Q: What chemical problem does this site pose?

A: The target is a bacterial polymerase beta nucleotidyltransferase domain-containing protein. The site combines a largely nonpolar helical surface with a strand and scattered charges, so a binder must cover greasy side chains without leaving polar groups buried and unpaired.

Q: The target sequence is: MIKTYAVPAIINEKVRKYFEAILPSSEIITVYIFGSQVRGSIQNASDIDIAILFDEPAYKNDPIGTSAPAYLAATRVGLATALETDVTILNTASLEIAYEVITSGICLVNTDEEKKITYEITLRGMYYDFKPFLEEIRSECIASL

The starting minibinder, 63 residues long, is: ELTPEEEARAALKALRLFRRRVARSGDLSSASTERVYEVFAGFYEEALVLAELERRRRRRRRR

What kind of evidence is there?

A: All structures and outcomes here are computed, and none is measured. Each round mutates the reference, meaning the best binder so far.

Q: The first round is A11R/R20M/F40I. On the target, A11's slight contact is with L72, R20's salt bridge is with D86, and F40's packing partners are A68 and Y71. What happens?

A: Predicted affinity is far lower, and no reliable binding mode emerges. Crowding, a lost charge pair or poorer packing could each contribute.

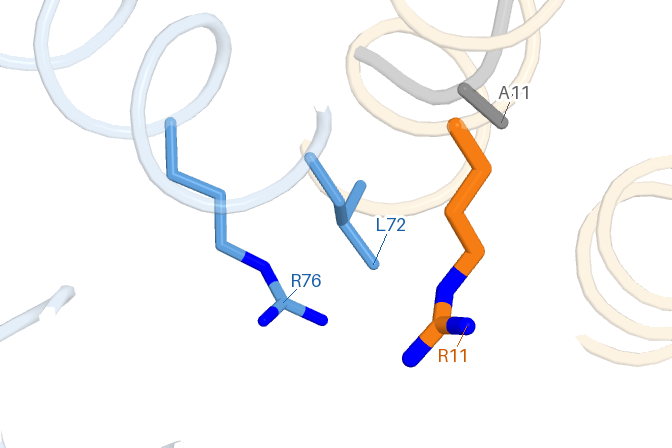
A11R near target L72 and R76, with the old side chain gray, the new one orange and target residues blue. Here and below, any dashes link polar atoms that lie close in one sampled model; only those that persist from model to model count as bonds in the text.

Q: What about R21N, in the first helix? The arginine hydrogen-bonds to the backbone of target V87.

A: This is expected to be a much stronger binder, and it becomes the reference. N21 keeps that bond while also packing against and hydrogen-bonding to target Y71. The short amide apparently suits both partners at once.

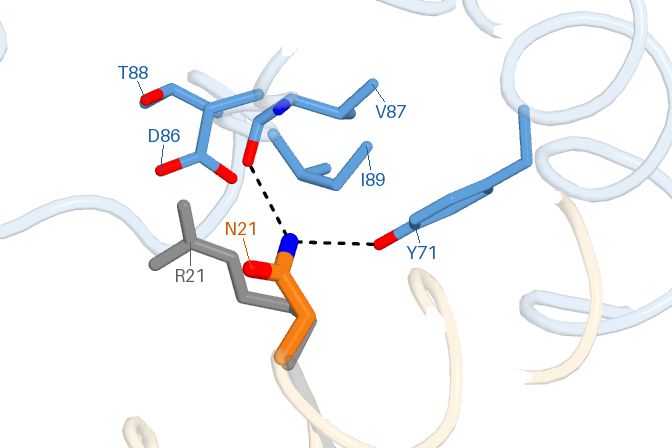
R21N beside target Y71, D86 and V87.

Q: L2A changes a leucine in the binder's opening loop that rests against target Y18, R76 and L79. How does it fare?

A: It is predicted to be very damaging. A2 has no lasting contact, and nearby interactions go too, including binder E1's salt bridge to target K17 and binder A10's backbone hydrogen bond to target T75. The leucine probably anchors this end.

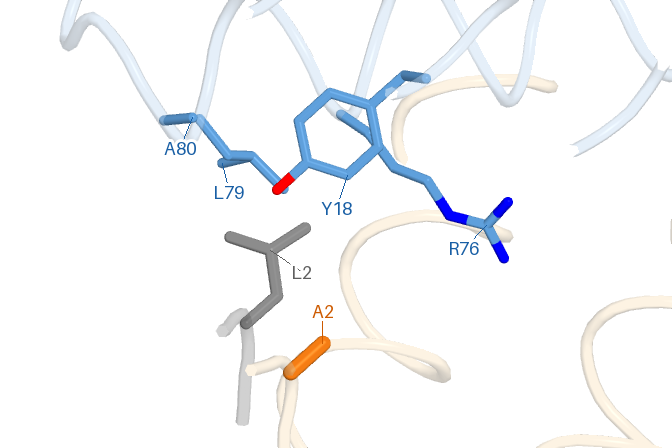
L2A near target Y18, R76, L79 and A80.

Q: And L2V/A10L/S32L? Besides that leucine, it alters A10, which sits against target T75, and S32, which meets target I64.

A: Expected binding is much weaker, with no convincing placement. Valine may be too short and leucine too bulky at position 10, but the effects cannot be separated.

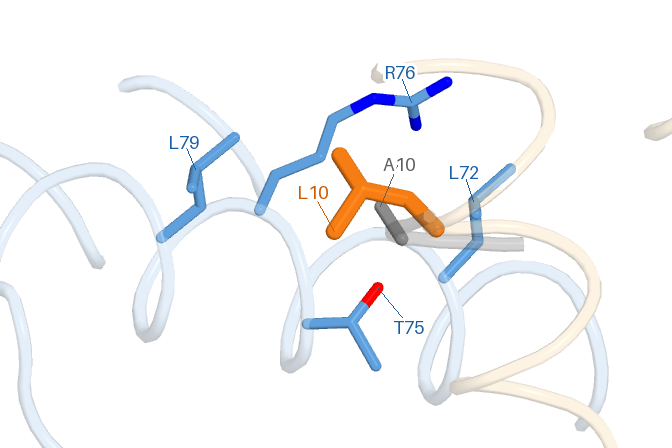
A10L among target L72, T75, R76 and L79.

Q: Next is E1S/L28R/F43L. E1 pairs with target K14 and K17, L28 touches target P63, and F43 covers target A68, P69 and L72.

A: Predicted affinity is lower. S1 and R28 find no steady partners, and L43 reaches only target A68. Lost charge pairing and reduced nonpolar coverage are both plausible causes.

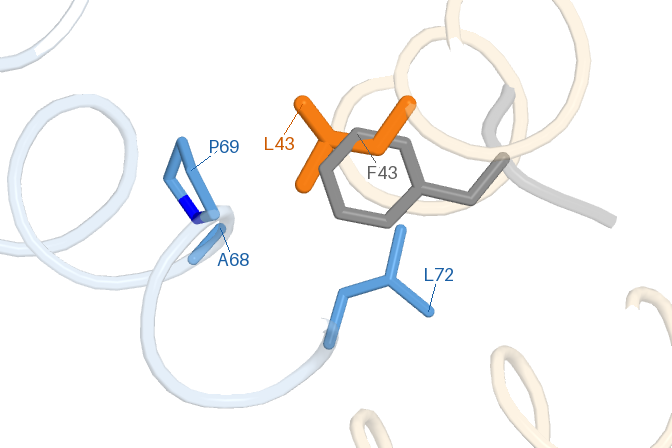
F43L facing target A68, P69 and L72.

Q: What does A14G/V22L do? A14 lies against target Y71 and L72, while V22 has no consistent contact.

A: The pair is predicted to be damaging. G14 only grazes target Y71 and T75, and L22 gains no partner. Glycine may cost packing and helix stability, though the leucine could also be responsible.

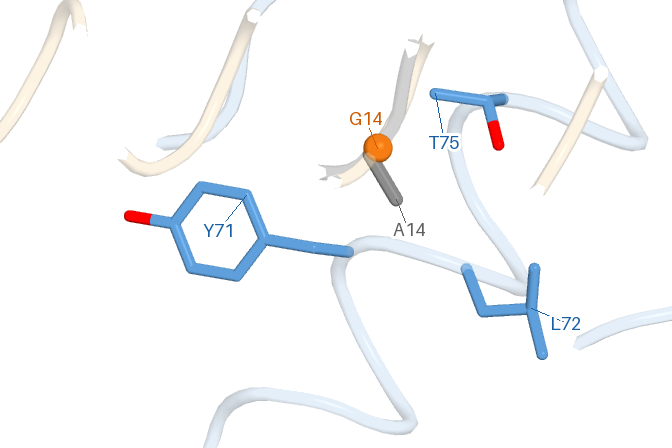
A14G beside target Y71, L72 and T75.

Q: L17A/N21Q changes the new asparagine and a leucine that contacts target Y71, D86 and V87. What follows?

A: A far weaker binder is expected, and its position is uncertain. Alanine may leave a hollow, while glutamine's extra carbon may push the amide past its partners.

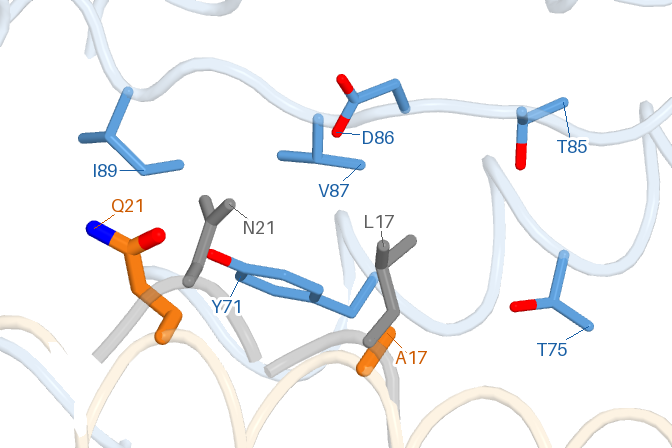
L17A/N21Q near target Y71, D86 and V87.

Q: How about L2A/E7I/L28F? L2 and L28 have the contacts already described, and E7 forms a salt bridge with target R76.

A: Predicted affinity is much lower. F28 reaches target P63 and I64, but A2 and I7 merely brush the surface. L2A is costly alone, so it could explain the result.

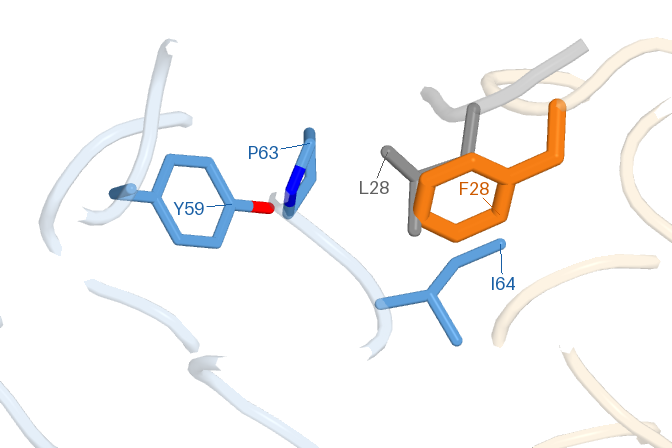
L28F near target Y59, P63 and I64.

Q: L2W/L17M replaces the leucines lying against target Y18 and Y71, respectively. What is the result?

A: Modelled affinity is lower. W2 hydrogen-bonds to target Y18 and packs against it and L79, but loses R76. M17 keeps target Y71 and V87 while trading D86 for T85. Binder A10's backbone hydrogen bond disappears, suggesting that the helix sits less well.

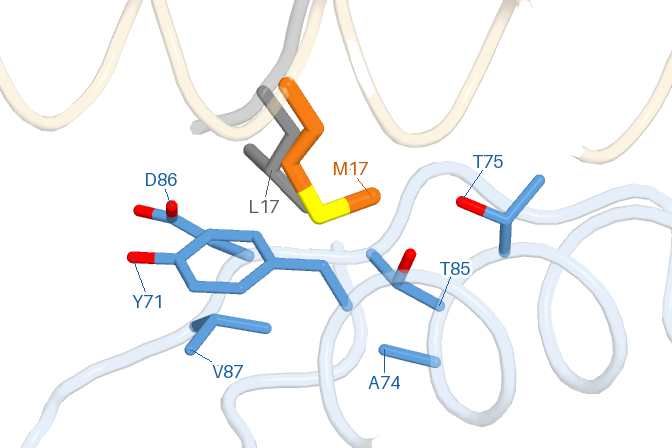
L17M among target Y71, T85, D86 and V87.

Q: And N21T/V36L? N21 links target Y71 and V87, and V36 touches target I64.

A: This is predicted to be strongly damaging. L36 keeps its contact, and T21 still meets target Y71, but both hydrogen bonds vanish. Threonine probably cannot reproduce the amide's geometry, although V36L may contribute.

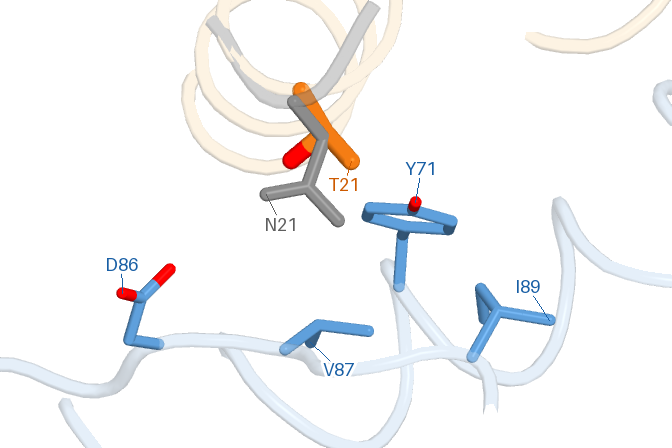
N21T beside target Y71 and V87.

Q: K13L/N21T/R24K combines that threonine with changes to K13, which leans on target T75, and R24, which pairs with target D86.

A: Predicted affinity is far lower, without a dependable model of the complex. Losing the asparagine is again a suspect, but is not isolated.

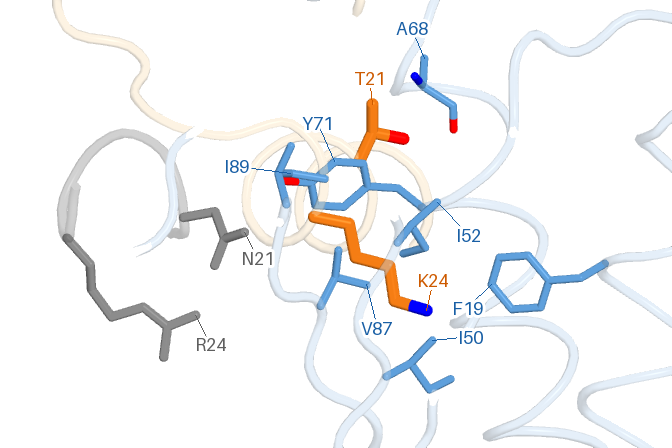
N21T/R24K laid onto the earlier design's pose, near target Y71, V87 and I89.

Q: What of L2Q/L28Y, at the leucines that meet target Y18 and P63?

A: It is expected to be a much weaker binder. Q2 disengages, and Y28 only skims target I64. Binder E1 loses its salt bridge to target K17, and the hydrogen bonds to target T75 and V87 go. Glutamine seems a poor match for a nonpolar patch.

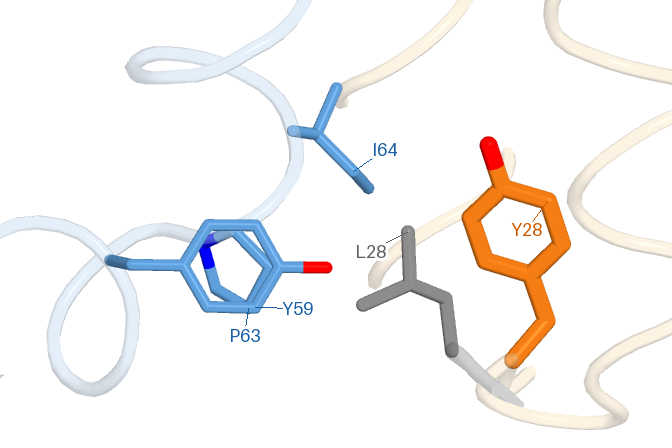
L28Y near target Y59, P63 and I64.

Q: L2K alone puts a charge where leucine meets target Y18, R76 and L79. How does that compare?

A: Computed affinity is far lower. K2 hardly reaches target Y18, and the hydrogen bonds to target T75 and V87 are again lost, despite new contacts elsewhere. Position 2 appears to need both leucine's shape and its nonpolar character.

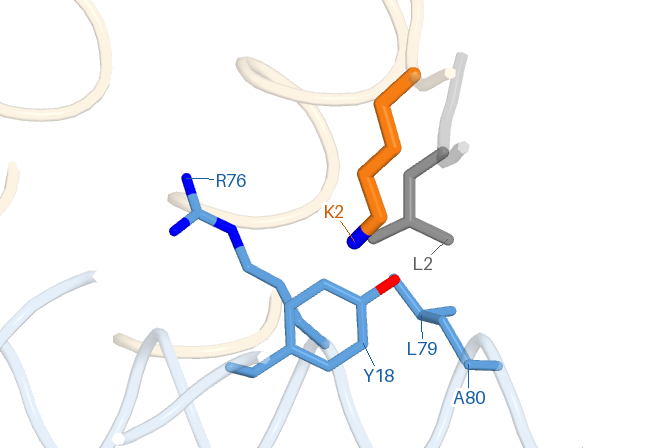
L2K near target Y18, R76, L79 and A80.

Q: Next comes A14G/F18Q. Both old residues contact target Y71, and A14 also meets target L72.

A: The pair is predicted to be advantageous and joins R21N in the reference. G14 makes only glancing contact, but Q18 hydrogen-bonds to target S67 and the I64 backbone while packing against target I64, A68 and Y71. Satisfying those polar groups plausibly helps, though F18Q is never tested without the glycine.

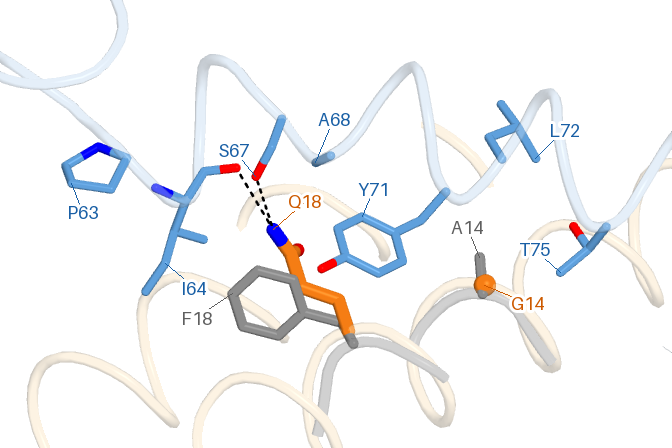
A14G/F18Q beside target I64, S67, A68 and Y71.

Q: What about E1N/R20Y/V36A? E1 and R20 form salt bridges with target K17 and D86, and V36 rests on target I64.

A: Much weaker binding is predicted, with no trustworthy pose. Removing charge pairs while shrinking a nonpolar contact may take away too much support.

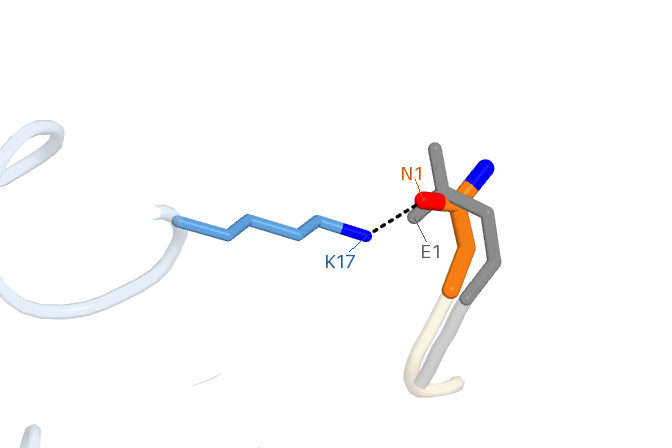
E1N near target K17.

Q: And E6Q/K13A/V39I? E6 grazes target L79, K13 contacts target T75, and V39 now meets target A68.

A: Predicted affinity is higher, so all three mutations enter the reference. Q6 and A13 keep the same partners, while I39 spans target I64 and A68. Fuller packing may help, as may alanine's preference for helices, but no single mutation can take the credit.

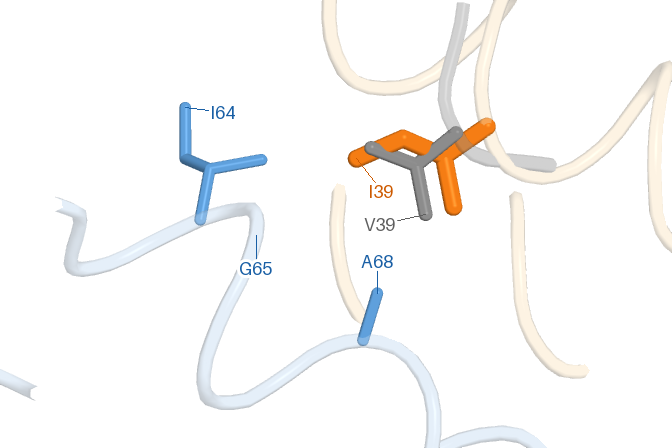
V39I facing target I64, G65 and A68.

Q: In R9Q/L50I/E54D, R9 lies along target L79, while L50 and E54 have no regular target contact. What happens?

A: The combination is predicted to be very damaging. Q9 scarcely reaches target L79, and binder L2 loses target L79 and A80. Arginine may support that corner, or isoleucine and aspartate may destabilize the second helix.

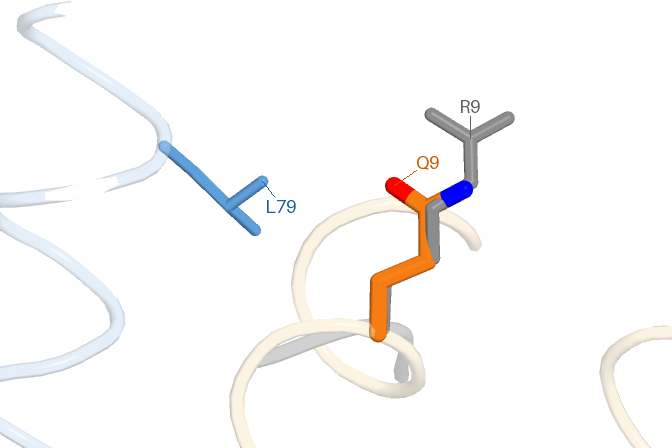
R9Q beside target L79.

Q: What does V22L do alone, now that V22 touches target I64?

A: Expected affinity is much lower. L22 still meets target I64, so that contact does not explain it. Binder D27 and Y37 gain contacts, but binder R35 loses its salt bridge to target D62 and binder L2 loses some packing. The larger side chain may shift the whole binder.

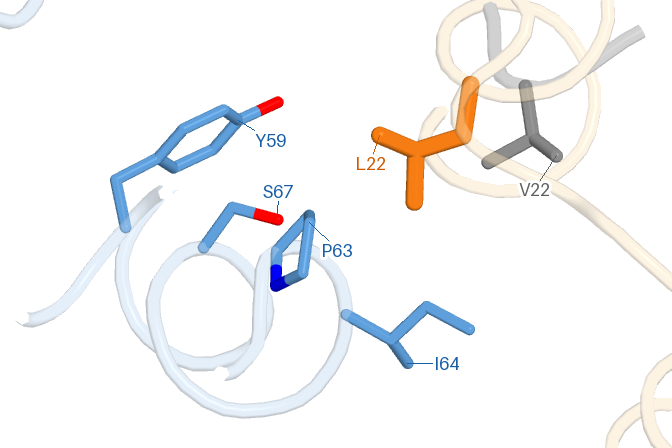
V22L near target Y59, P63, I64 and S67.

Q: And R35K? This second-helix arginine pairs with target D62 and lies against target I64.

A: A far weaker binder is predicted, and it cannot be placed reliably. Since the charge is unchanged, arginine's reach or its flat, hydrogen-bonding tip probably matters.

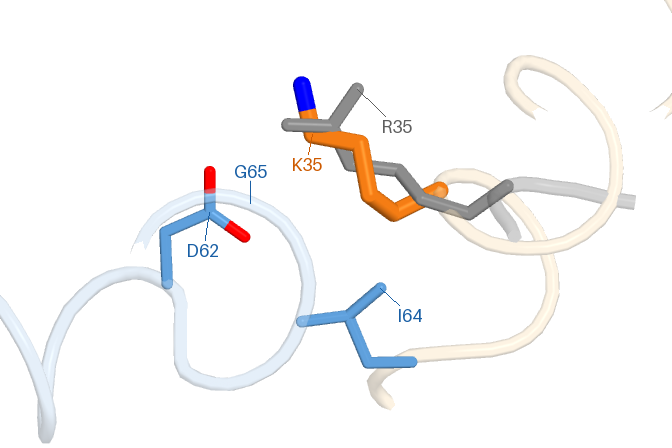
R35K near target D62, I64 and G65.

Q: Which design is best overall?

A: The one carrying E6Q/K13A/A14G/F18Q/R21N/V39I, which has a confidently modelled interface and far higher predicted affinity than the start. Its sequence is: ELTPEQEARAALAGLRLQRRNVARSGDLSSASTERVYEIFAGFYEEALVLAELERRRRRRRRR

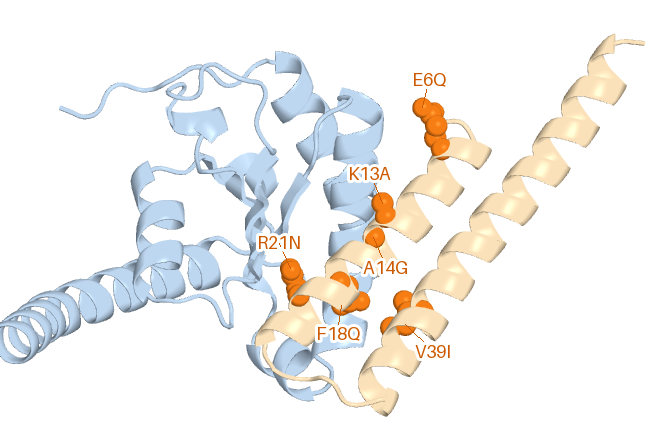
The final complex, with the target pale blue, the binder pale orange and side chains that differ from the start as orange spheres.

Q: So what does this target want from a binder?

A: The predictions favor well-placed amides amid closely fitted nonpolar packing. On the binder's first helix, asparagine at 21 links target Y71 to the V87 backbone and is the clearest single gain. Glutamine at 18, introduced with glycine at 14, engages target S67 and the I64 backbone.

Around these, they favor leucine at 2 against target Y18, R76, L79 and A80, and arginine at 35 against target D62. With less certainty, because the mutations come in groups, they favor alanine at 10, leucine at 17, isoleucine at 39 and phenylalanine at 43, along with salt bridges from binder E1, E7 and R20.

They argue against small or polar residues at 2, threonine or glutamine at 21, leucine at 22 and lysine at 35. Even conservative swaps can sharply lower predicted affinity here, so length and shape deserve as much attention as chemical class.